Scientist: The target is an archaeal Mut7-C RNAse domain-containing protein: MQRPTVLLDEQLFGLDEYLRDLGWTTRKVRPGITDDEVVNLATENKYIVVSLDKKLLSRCRVMGIPSVDLGLEVQAKIVHQSLQRIMTSQGSFERPEGS

The starting design is a 94-residue minibinder: SDADNAIIFIVLLFAQRGKLDKGSPEYAEYSRIGSLLMRAARELAGNPAFRAALARHRRRLQRQARRRGKDDPEVAAYYANELEVFERIRRELS

Here is the predicted structure of the unmutated complex.
Amino acid sequence: MQRPTVLLDEQLFGLDEYLRDLGWTTRKVRPGITDDEVVNLATENKYIVVSLDKKLLSRCRVMGIPSVDLGLEVQAKIVHQSLQRIMTSQGSFERPEGS
Amino acid sequence: SDADNAIIFIVLLFAQRGKLDKGSPEYAEYSRIGSLLMRAARELAGNPAFRAALARHRRRLQRQARRRGKDDPEVAAYYANELEVFERIRRELS
């Protein structure tokens, strides 16, 4: 039942407070940490790795370390979909409940 | 909210670009994607929910810069950079 701790890539540290607000425990990797060190930390502590680094994510998948890909294409898709939903709401005068 | 999600990731995208070599293919790809997303975001500049989300994100970054940066220069520098990126984006949306 316990949620695993999320290991955040340095570039994604801006997500820390948001994940904590949603009830996750997070850990930030230190600047300059190597992929080997990240893999070791995640294996030893059973972390979920959240990263935009394709090489690290591929390694996590091979090694069975749970991971979340937030690479550029994923980030762009999230933003695109969010903006589209807002524009759809903006474009309708009132959205009927069962439509 | 969708507005919060959009703003969070647009800011992260440009902060990530700022760490890339300007001559690199990665910088160009981030720039291309960023431009497309900003074009869409400009259509929402007057949207009340979107404007509220911009204001929330500004306050959050300002708070984090003061609170979490107090005892750690690396954290202070991180939030200062995110705030700088955010303000650049906000100016482009006005």

How does it sit?

Colleague: Its first two helices lie along the target's hydrophobic L72, V79, L83 and I86. Its third helix meets the target's E17 and Y18, and its fourth covers the target's F13. All structures and binding changes here are computed predictions, not measurements.

Scientist: The first round combines L13Y, E29D and F50L. Binder L13 and E29 touch target L72, while F50 grazes target L83 and I86. Does this retain, exceed or fall short of the starting design's binding?

Colleague: It falls short in the prediction. Y13 still meets target L72, but the shorter D29 loses contact and L50 only brushes target I86. No single mutation can be blamed.

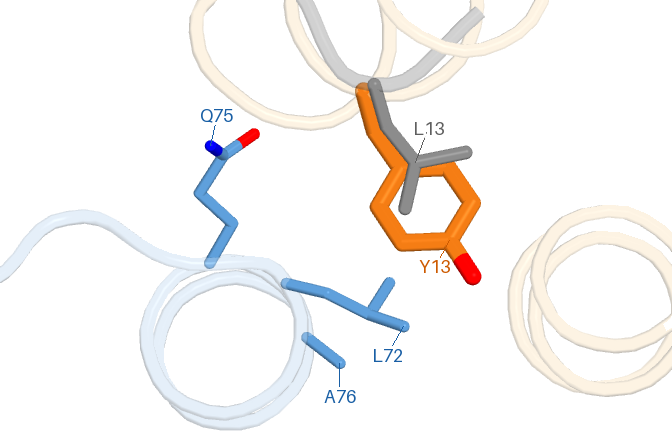
L13Y near target L72, Q75 and A76, with the old side chain gray, the new one orange and target residues blue. Dashes in these pictures mark polar contacts in a single prediction; the text counts only contacts that most of the models share.

Scientist: Binder Y78 rests on target F13 and G14, hydrogen bonding to the G14 backbone. Could Y78I boost binding?

Colleague: Yes, predicted binding improves, and Y78I joins the running best. I78 lies against target E10 and F13, and binder Y79 gains a hydrogen bond to the target's E17 backbone. A compact hydrophobic side chain may fit better here.

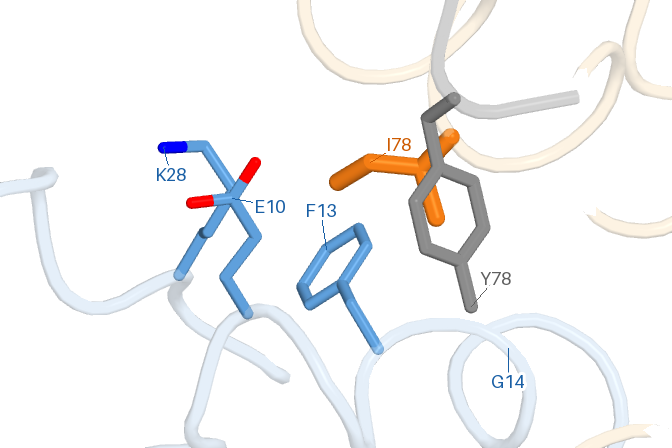
Y78I with target E10, F13, G14 and K28.

Scientist: Binder E74 forms a salt bridge with target K28. Is E74A worse than the running best?

Colleague: Yes, it is predicted to be worse. Alanine makes no lasting contact, and the lost charge pair probably explains the drop.

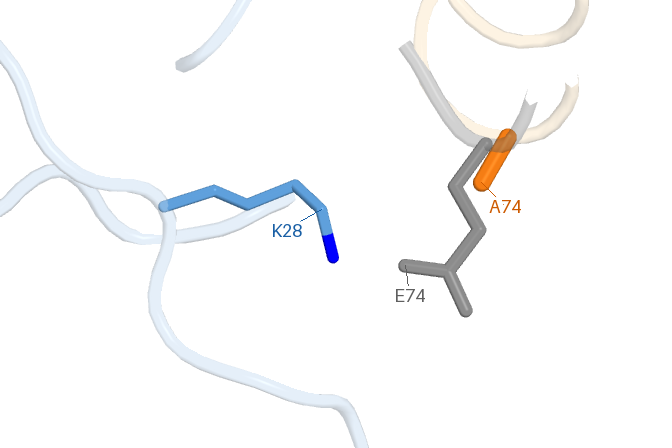
E74A beside target K28.

Scientist: Binder I78 contacts target E10 and F13. Where does I78A stand against the running best?

Colleague: Far short of it in modelled binding. A78 loses both contacts, and binder Y79 loses its hydrogen bond. A methyl group seems too small to cover this patch.

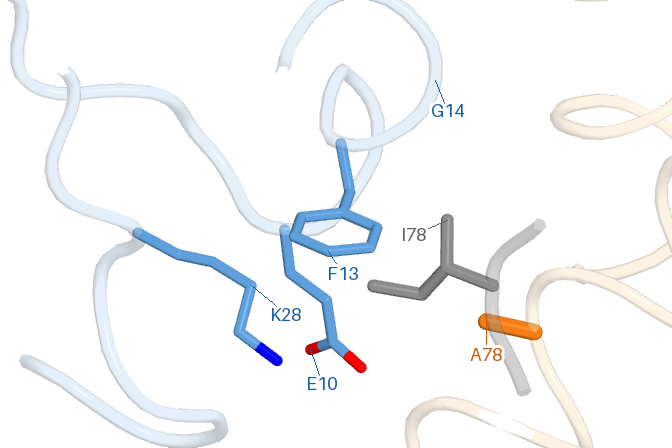
I78A with target E10, F13, G14 and K28.

Scientist: Binder Q16 touches target L52 and hydrogen bonds to target Q75. Could Q16G strengthen binding?

Colleague: No, expected binding falls. G16 merely skims target Q11. Glycine gives up both interactions and may also loosen the first helix.

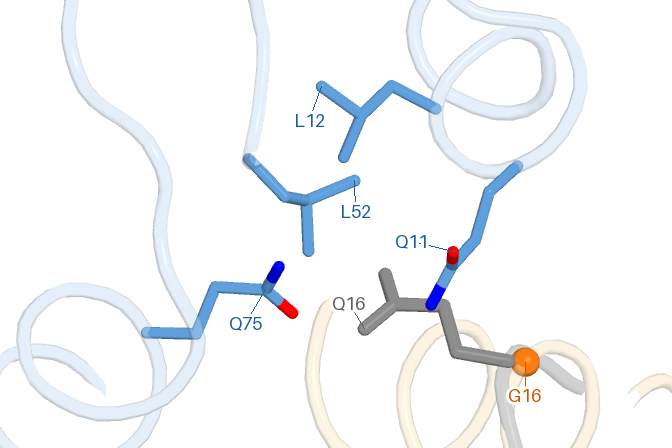
Q16G among target Q11, L12, L52 and Q75.

Scientist: Take binder I78 again, against target E10 and F13. Is I78N worse?

Colleague: Yes, far worse in the prediction. N78 only grazes target E10, F13 and K28. Asparagine is near isoleucine in size but polar, which suggests that hydrophobic character matters too.

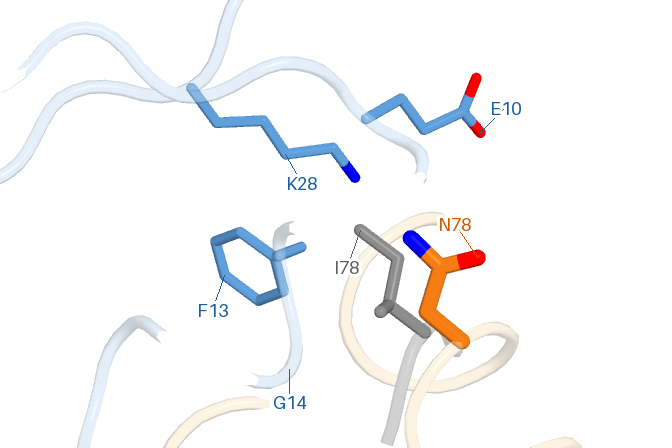
I78N with target E10, F13, G14 and K28.

Scientist: Binder R67, in the third helix, has no stable target contact. Does R67I retain, exceed or fall short of the running best?

Colleague: Its predicted binding falls short. I67 has no stable contact either, so the contacts don't explain the loss.

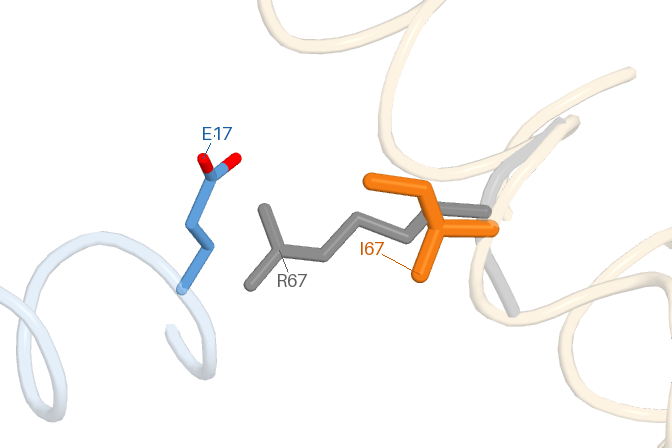
R67I and target E17.

Scientist: Binder L37, in the second helix, sits against target V79. Could L37M improve binding?

Colleague: No, computed binding drops, even though M37 reaches target A76 as well as V79. Branched leucine may fit more snugly than flexible methionine.

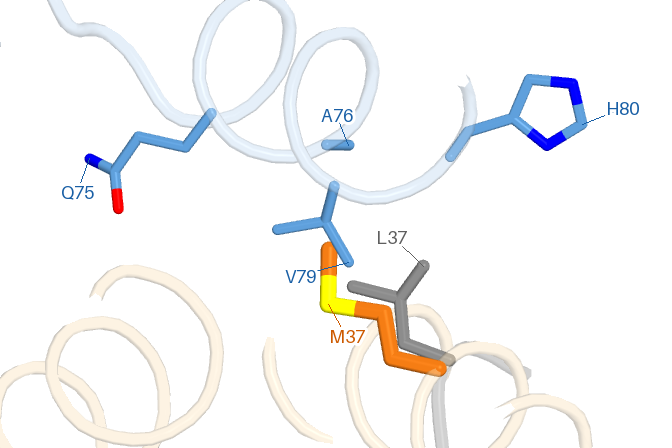
L37M with target Q75, A76, V79 and H80.

Scientist: Back to binder Q16, which meets target L52 and Q75. Is Q16K worse than the running best?

Colleague: Yes, it is predicted to be much worse. K16 touches target Q11 and L52 but, like glycine, lacks the hydrogen bond to Q75. Putting a charge beside the leucine may add to the cost.

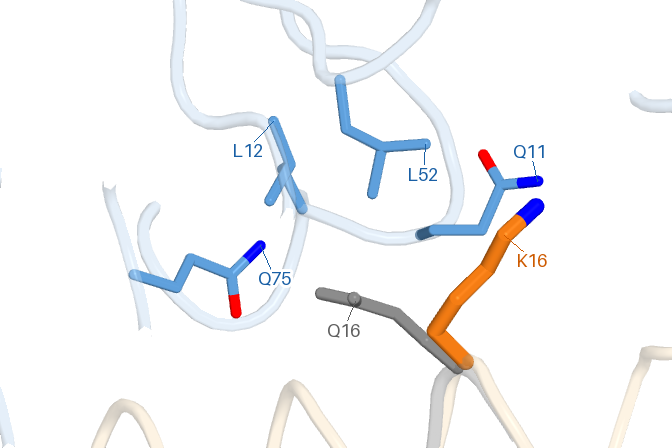
Q16K among target Q11, L12, L52 and Q75.

Scientist: This round combines I8T, L37Y and E43N. The old residues touch target Y18, V79 and M87, respectively. How does it compare?

Colleague: It falls far short in predicted binding. The modelled placement is too uncertain to read contacts from, and the mutations' effects can't be separated.

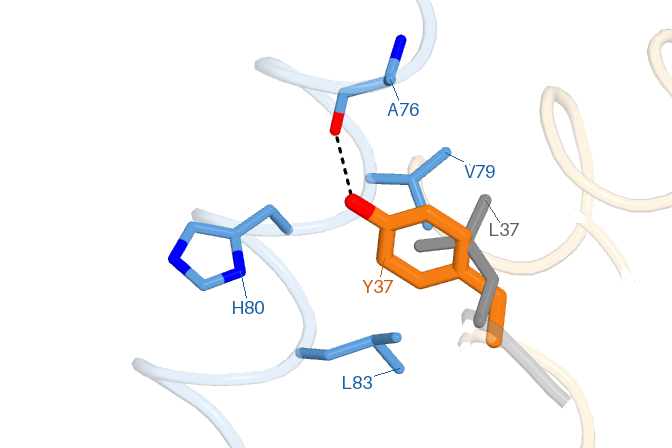
L37Y with target A76, V79, H80 and L83.

Scientist: Binder Y30, in the second helix, leans on target L72. Could Y30K boost binding?

Colleague: No, predicted binding falls sharply. K30 still reaches that leucine, but binder L13 no longer does, and binder R63 loses its salt bridge to target E17. The aromatic ring may help seat the binder.

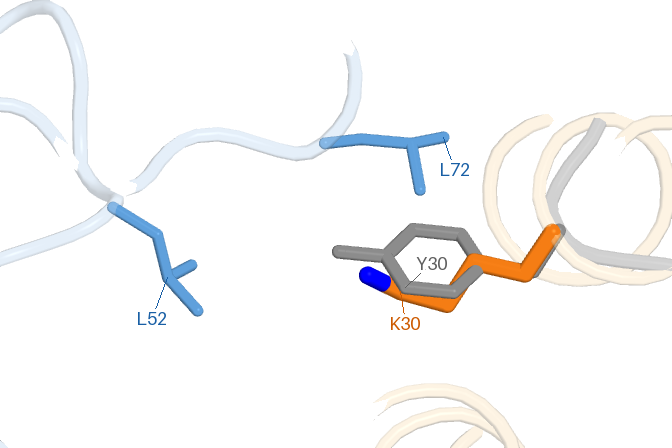
Y30K beside target L52 and L72.

Scientist: Binder L44 contacts target I86 and M87. Is L44F worse?

Colleague: No, it is about equivalent in the prediction, and leucine stays. F44 adds target L83, while binder E43 loses target M87. The gain and loss may cancel.

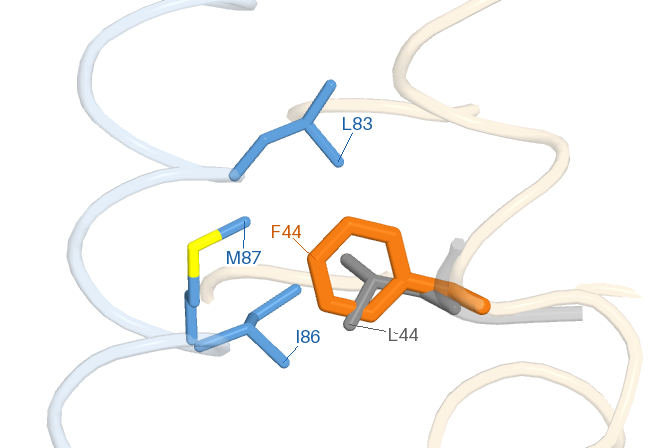
L44F with target L83, I86 and M87.

Scientist: Consider binder Y30 on target L72 again. Does Y30D retain, exceed or fall short of the running best?

Colleague: Modelled binding falls far short. D30 still touches the leucine, while contacts shift elsewhere. Both charges fare badly here, so this hydrophobic spot probably prefers a large, neutral partner.

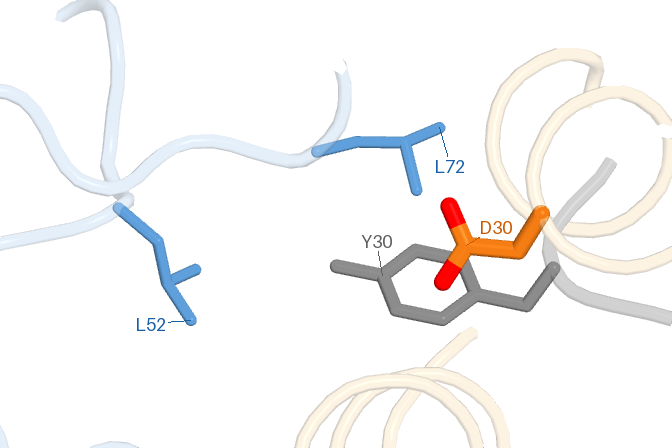
Y30D beside target L52 and L72.

Scientist: Binder N47, in a loop, now only brushes target I86 and Q90. Could N47F strengthen binding?

Colleague: No, it is expected to weaken it. F47 lies against target Q90 and F93, though binder E43 loses target M87. The contacts give no clear reason, but the loop may prefer asparagine.

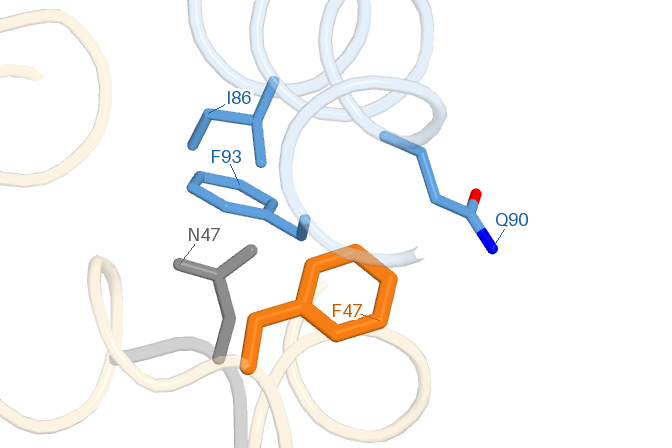
N47F near target I86, Q90 and F93.

Scientist: Binder A40, in the second helix, just grazes target L83 and M87. Is A40L worse than the running best?

Colleague: No, it is predicted to be better, and it is carried forward alongside Y78I. L40 presses against both residues, while binder L37 gains target H80 and binder L44 gains target L83. Leucine probably fills a hydrophobic gap.

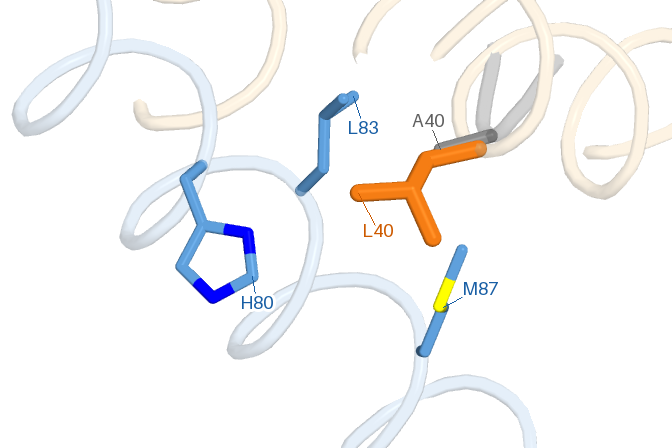
A40L with target H80, L83 and M87.

Scientist: Now take L37M, R60L and I78V together. Binder L37 touches target A76, V79 and H80. Binder R60 touches target Y18 and forms salt bridges with target E17 and D21, and binder I78 meets target E10 and F13. How does this compare?

Colleague: Predicted binding falls far short. M37 loses target H80, L60 cannot form salt bridges, and V78 keeps isoleucine's partners. The lost charge pairs may contribute, but L37M was already unfavorable alone, so the blame is hard to divide.

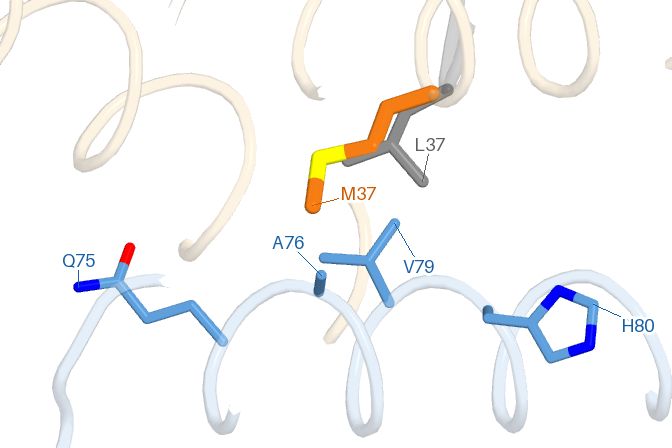
L37M with target Q75, A76, V79 and H80.

Scientist: This round combines N5L, F9L and F50L. Binder N5 skims target I78 and S82, binder F9 touches target L15, Q75 and I78, and binder F50 grazes target L83 and I86. Could these boost binding?

Colleague: Yes, predicted binding rises, and all three join the running best. L5 meets target Y18 and I78, L9 trades target Q75 for V79, and L50 only brushes target L83. Binder R60 loses its salt bridge to target E17, but closer hydrophobic packing along the first helix may outweigh that. The credit belongs to the set.

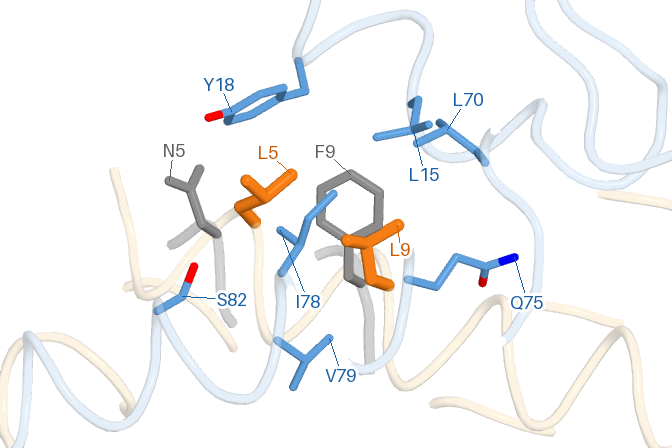
F9L and N5L with target L15, Y18, L70, Q75, I78, V79 and S82.

Scientist: Binder A41 makes only glancing contact with target L83. Is A41P worse?

Colleague: Yes, far worse in the prediction. P41 touches that leucine, but binder L44 loses it, and binder L12 loses target L15. Proline lacks a backbone hydrogen bond donor and probably distorts the second helix.

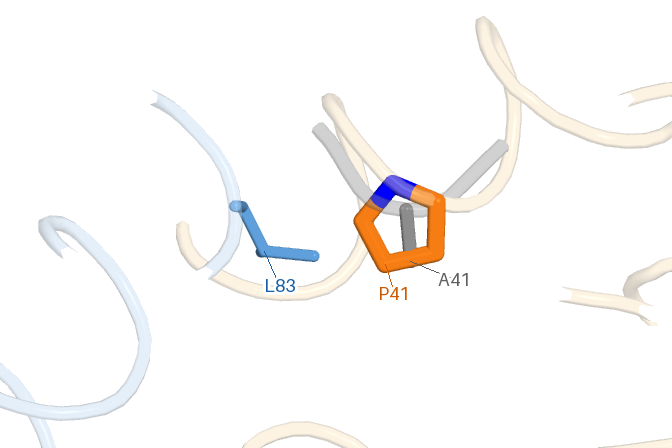
A41P beside target L83.

Scientist: Which design is best overall?

Colleague: The one carrying N5L, F9L, A40L, F50L and Y78I. Its modelled interface is confident, and it is predicted to bind far better than the start: SDADLAIILIVLLFAQRGKLDKGSPEYAEYSRIGSLLMRLARELAGNPALRAALARHRRRLQRQARRRGKDDPEVAAIYANELEVFERIRRELS

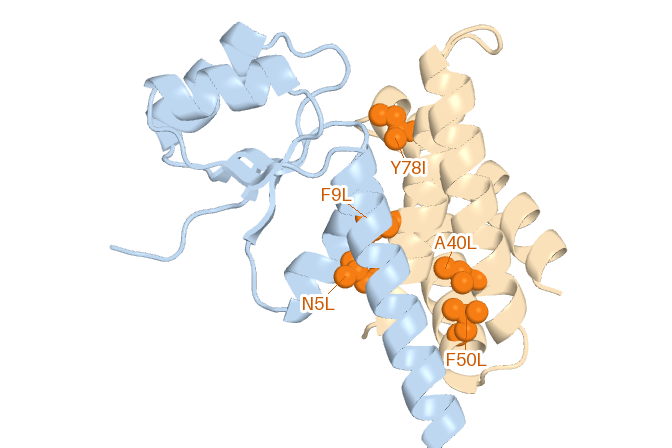
The final complex, with the target pale blue, the binder pale orange and side chains that differ from the start as orange spheres.

Scientist: So what does this target want from a binder?

Colleague: The predictions favor well-fitted hydrophobic side chains. On the binder, that means leucines at 37 and 40 against the target's V79, H80 and L83, leucine or phenylalanine at 44, tyrosine at 30 on target L72, and isoleucine at 78 on target F13. Leucines at 5 and 9 cover target L15, Y18 and I78, though they were favored only together with F50L.

Among polar binder residues, the predictions favor Q16 for its hydrogen bond to target Q75, and keeping N47, R67 and E74, although E74 ends up against target P31 rather than paired with K28. They disfavor a charge at 30, glycine or lysine at 16, alanine or asparagine at 78, methionine at 37 and proline at 41.